Binding a DUF1840 domain-containing protein with a helical minibinder

A surface that mixes hydrophobic side chains, charged groups and the polar backbone of a strand poses a chemical problem: a binder must cover the nonpolar parts while compensating the polar groups it takes out of water. The site on this DUF1840 domain-containing protein from Pseudomonadota was such a surface, and the binder was a 74-residue minibinder. All structures and binding outcomes here were predictions, with no affinity measurements behind them.

Target sequence: MAIITFKSPAAGDVIMFGKVARVLLEVIGKDPDDARGIVTVAQLPDAIAALRRAASEDKARAEAPPGDADEDDDAPRGMEGPVALWQRAAPLIELMQYALAEEQPVIWE

Starting binder sequence: SDYDKLSAQQKENLKWVLITLANMLPDMESAEDAYEAKDAVFEQFPMSPMFLKVLKEQPEFQRLMELKEEHENQ

In the starting model, binder helix 1 lay against the target strand around I15 and F17 and reached the helix bearing R88, P91 and E94. Binder helix 2 covered target I3, T5 and I15. Each mutation was made in the working design, the best binder so far, and was kept only if it scored above it.

1. F45N changed a binder loop residue whose ring rested on target D13. Predicted affinity stayed about level, and the start remained the working design. N45 made no lasting contact with the target, which suggested that the ring contributed little in this setting.

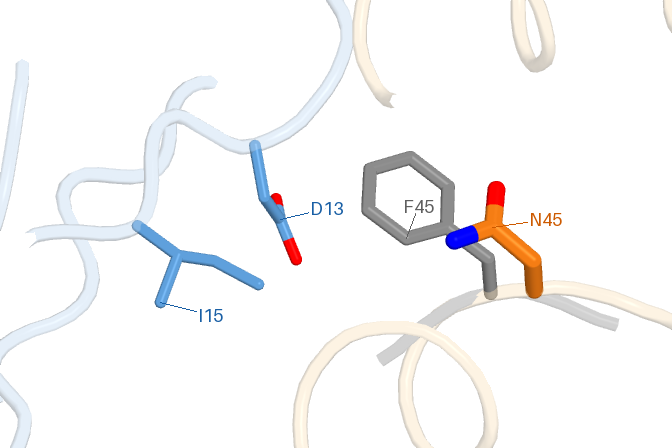
F45N near target D13 and I15, with the old side chain gray, the new one orange and target residues blue. Dashes in these pictures mark polar contacts in a single prediction; the text counts only contacts that most of the models share.

2. T20N altered a helix 1 threonine that touched target I15 and hydrogen-bonded to its backbone. The design was predicted to bind more tightly and became the working design. N20 bonded to the backbones of both D13 and I15 and lay against V14 and I15, although binder W16 lost target L95 and binder A40 lost I15. An amide can donate and accept hydrogen bonds through separate atoms, which probably suited the exposed backbone better than a hydroxyl did.

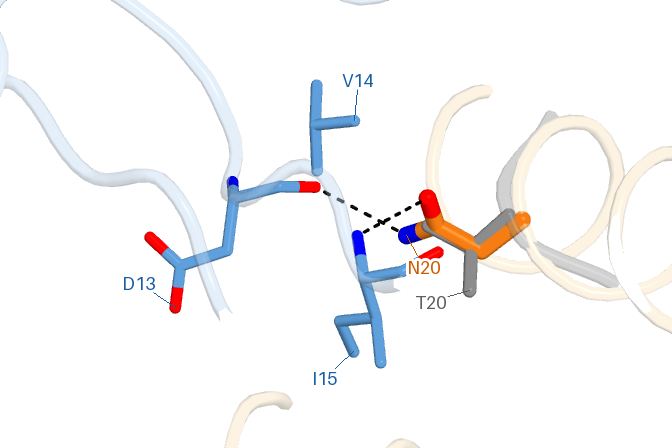
T20N with target D13, V14 and I15.

3. Q44K replaced a helix 2 glutamine that touched target T5 and I15 and hydrogen-bonded to K7. Predicted affinity fell. K44 formed a salt bridge with target D13 but sat near the like charge of K7. Elsewhere, binder W16 shifted its contacts and binder K15 lost its salt bridge to target E94. Together, these changes may have outweighed the new ion pair.

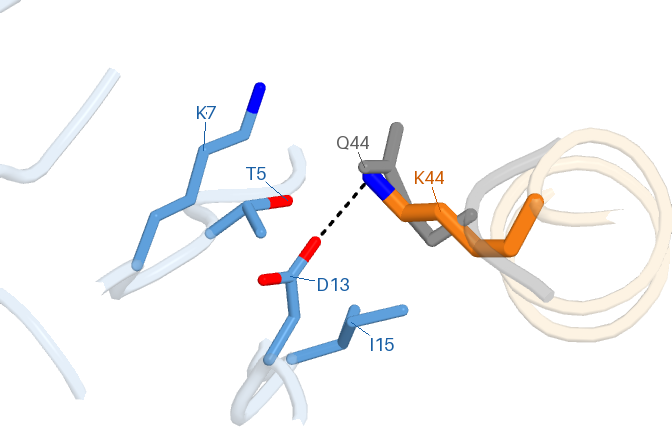
Q44K with target T5, K7, D13 and I15.

4. M24Y put an aromatic ring in helix 1, where methionine nestled against target I15, M16 and F17. The design scored far below the working design. It could not be placed reliably on the target, so no new contacts could be read. A rigid, bulky ring plausibly did not fit where a flexible chain had.

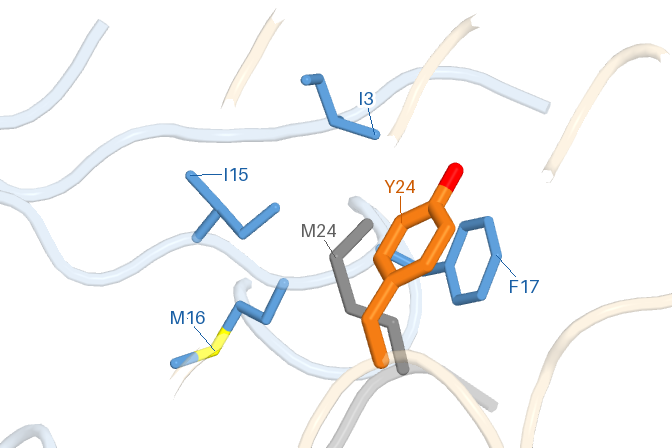
M24Y with target I3, I15, M16 and F17.

5. M24I offered the same stretch, target I15 to F17, a branched aliphatic side chain. The mutation was computed to be unfavorable. I24 kept I15 and F17 but no longer reached M16. Hydrophobicity alone was apparently insufficient, and the reach and flexibility of methionine seemed to matter.

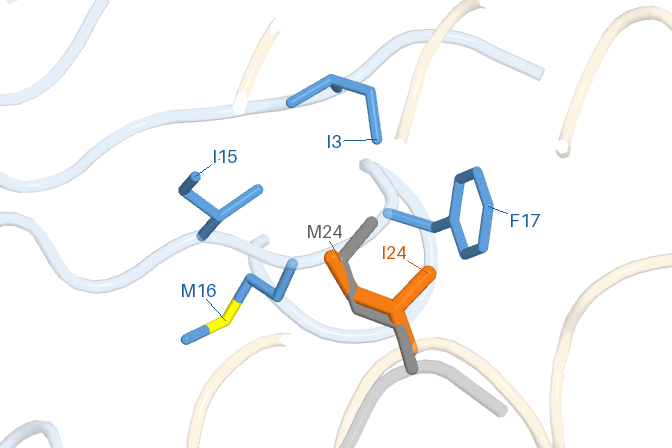
M24I beside target I3, I15, M16 and F17.

6. N20I removed the helix 1 amide that bonded to the backbone of target D13 and I15. The design was predicted to bind more weakly. I20 still touched V14 and I15, but the hydrogen bonds were gone, pointing to them as the likely source of asparagine's advantage.

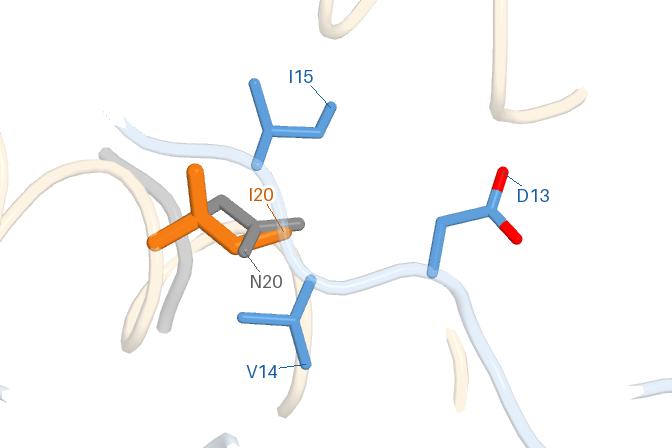
N20I with target D13, V14 and I15.

7. D27Y exchanged a helix 1 aspartate that touched target F17 and formed a salt bridge with R88. By the model, the result was less likely to bind. Y27 spread over target F17, K19, V20, G81, P82 and V83, but this broader contact probably did not repay the loss of the charge pair.

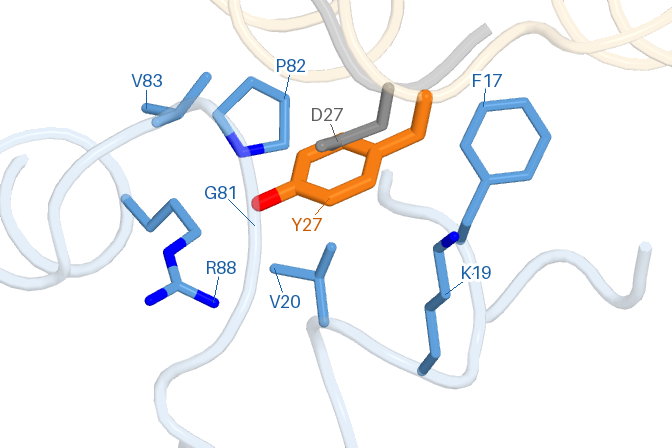
D27Y among target F17, K19, V20, P82, V83 and R88.

8. N20L placed leucine at the helix 1 position that bonded to the backbone of target D13 and I15. Predicted affinity fell sharply, and the model found no dependable binding arrangement. Like isoleucine, leucine lacks a side chain able to hydrogen-bond, but there were no contacts to explain its larger penalty.

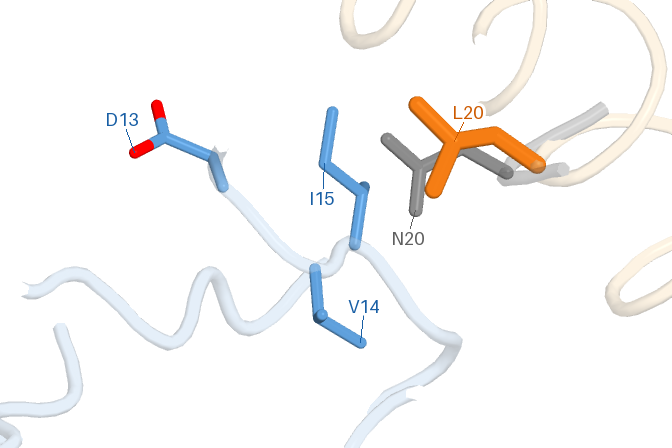
N20L beside target D13, V14 and I15.

9. Q44Y enlarged the helix 2 residue that met target T5, I15 and K7. The design scored below the working design. Y44 stayed against T5 and I15 without bonding to K7. The ring may have added bulk to a polar corner while finding no polar partner there.

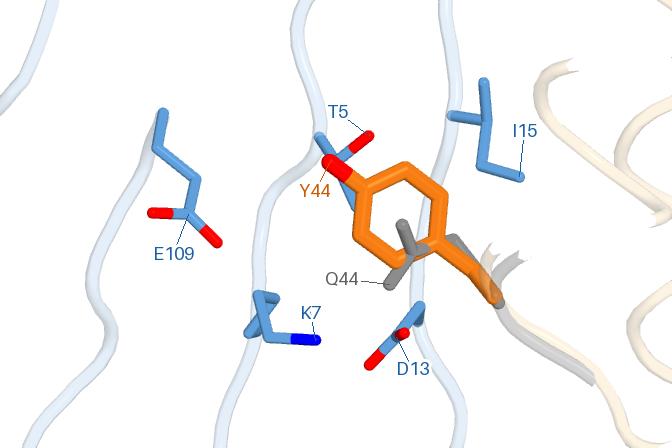
Q44Y with target T5, K7, D13, I15 and E109.

10. A40F replaced a helix 2 alanine that sat against target I3. The mutation was computed to be strongly unfavorable. F40 touched both I3 and I15, but binder E36, Q44 and F45 lost contacts with target M1, T5 and D13, respectively. The ring probably wedged helix 2 away from the target, a cost that new contacts from helix 1 did not offset.

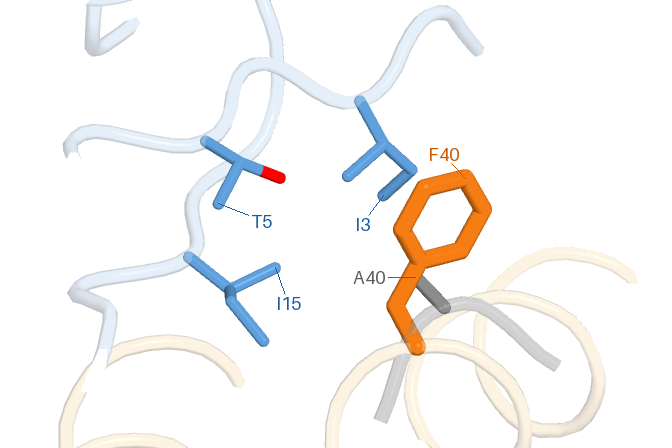
A40F with target I3, T5 and I15.

11. E36K reversed the charge of a helix 2 residue that hydrogen-bonded to the backbone of target M1. Predicted affinity was essentially unchanged, so E36 stayed. K36 kept a bond to M1 and also touched I3, suggesting that the sign of the charge mattered little here.

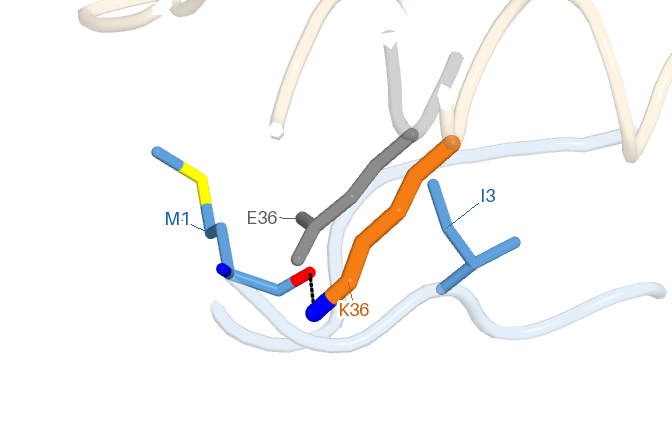
E36K with target M1 and I3.

12. K15R changed the helix 1 residue that formed a salt bridge with target E94. Predicted affinity rose, and the working design now carried T20N and K15R. R15 kept the salt bridge, while neighboring binder W16 regained target L95. The broad guanidinium group may have paired with E94 in a geometry that let the tryptophan settle better.

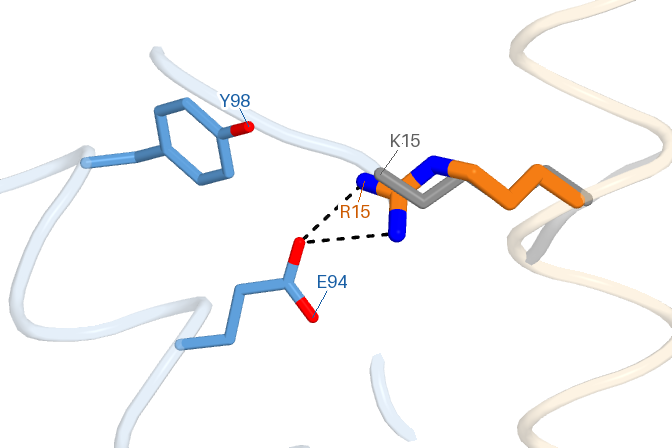
K15R with target E94 and Y98.

13. Q44R replaced the helix 2 glutamine, which in this working design touched target T5, D13 and I15. The design scored about the same and was not kept. R44 lay against K7, D13 and I15 and formed a salt bridge with D13, an attraction perhaps canceled by repulsion from K7. Unlike lysine earlier, it left the helix 1 contacts intact.

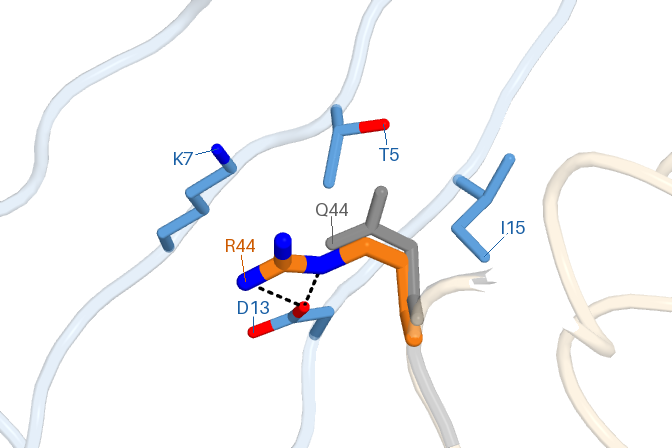
Q44R beside target T5, K7, D13 and I15.

14. M28F altered a methionine in the loop after helix 1 that leaned on target F17. The design was predicted to bind more weakly. F28 also touched F17, so the contacts did not explain the difference.

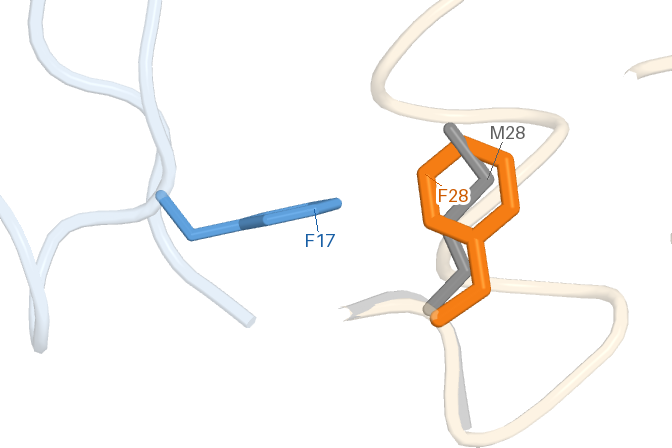
M28F with target F17.

15. E36I made a nonpolar residue of the helix 2 glutamate that bonded to the backbone of target M1. The design was less likely to bind, by the model. I36 touched I3 but lost that bond, and binder Q44 and F45 lost target T5 and D13, respectively. Since lysine had been tolerated, a long polar side chain seemed to seat this helix better than a branched hydrophobic one.

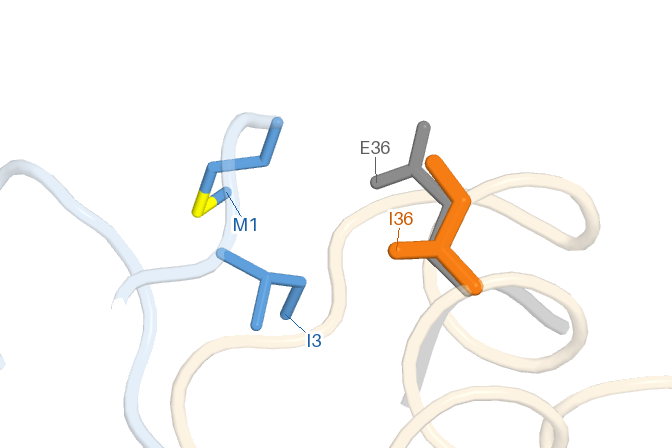
E36I beside target M1 and I3.

16. N23K lengthened a helix 1 residue that only grazed target Q87, R88 and P91. The design scored far below the working design. K23 rested on P91, while binder Q44 and F45 again lost target T5 and D13. A longer, positive side chain near target R88 may have caused crowding or repulsion, although the contacts alone did not account for so large a fall.

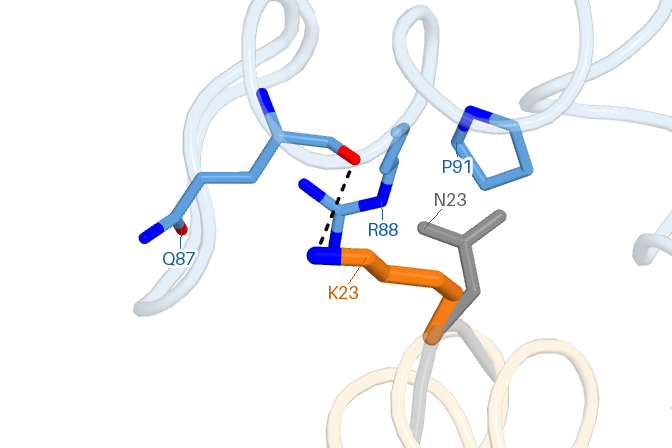
N23K with target Q87, R88 and P91.

17. F45H put a smaller, more polar ring at the loop position that now covered target G12 and D13. Predicted affinity fell. H45 held no persistent contact, and binder Q44 lost target T5. F45N had also given up the loop contact, without penalty, so that loss alone was not an explanation; the changed working design may have mattered.

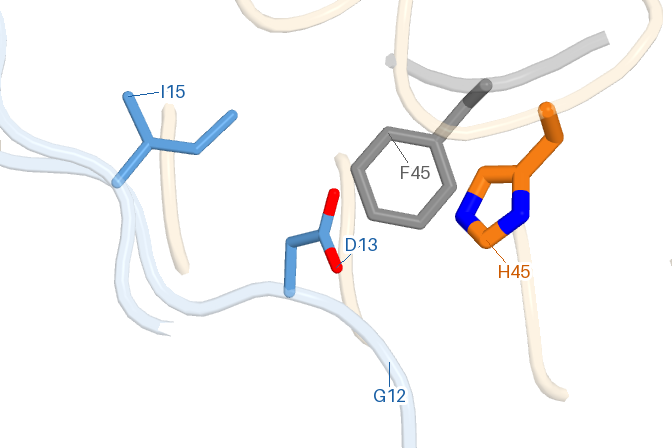
F45H with target G12, D13 and I15.

18. Q44S shortened the helix 2 residue lying against target T5, D13 and I15. The mutation was computed to be favorable and was kept. S44 touched D13 and hydrogen-bonded to it, and binder E36 gained contact with target I3. A small, neutral hydroxyl probably engaged the aspartate without bringing bulk or positive charge near target K7.

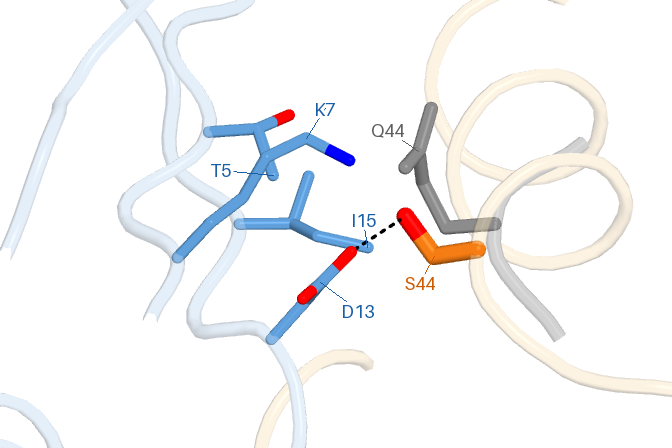
Q44S with target T5, K7, D13 and I15.

The best design overall combined K15R, T20N and Q44S. It scored far above the start, and its interface was predicted with confidence.

Final binder sequence: SDYDKLSAQQKENLRWVLINLANMLPDMESAEDAYEAKDAVFESFPMSPMFLKVLKEQPEFQRLMELKEEHENQ

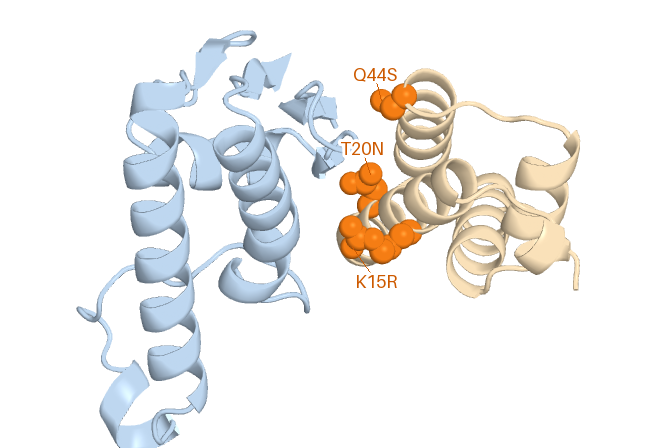
The final complex, with the target pale blue, the binder pale orange and the side chains changed by K15R, T20N and Q44S as orange spheres.

The predictions favored a helix 1 that met the target's polar groups precisely: asparagine at binder position 20 for the backbone of D13 and I15, arginine at 15 for E94, and aspartate at 27 for R88. Flexible methionines at binder positions 24 and 28 were preferred over the target's I15 to F17 stretch. Binder W16 and I19 covered the region around target L95 and P91, although neither was varied. On binder helix 2, the predictions favored a long polar residue of either charge at 36, alanine at 40 and serine at 44, with phenylalanine the safer choice in the loop at 45.

The largest predicted penalties came from aromatic rings at binder positions 24 and 40, leucine at 20 and lysine at 23. Isoleucine at 20, 24 or 36 and aromatic rings at 27, 28 or 44 were also disfavored, as was lysine at 44. In these models, the target rewarded well-matched hydrogen bonds and charge pairs around snug hydrophobic contacts more than it rewarded added bulk.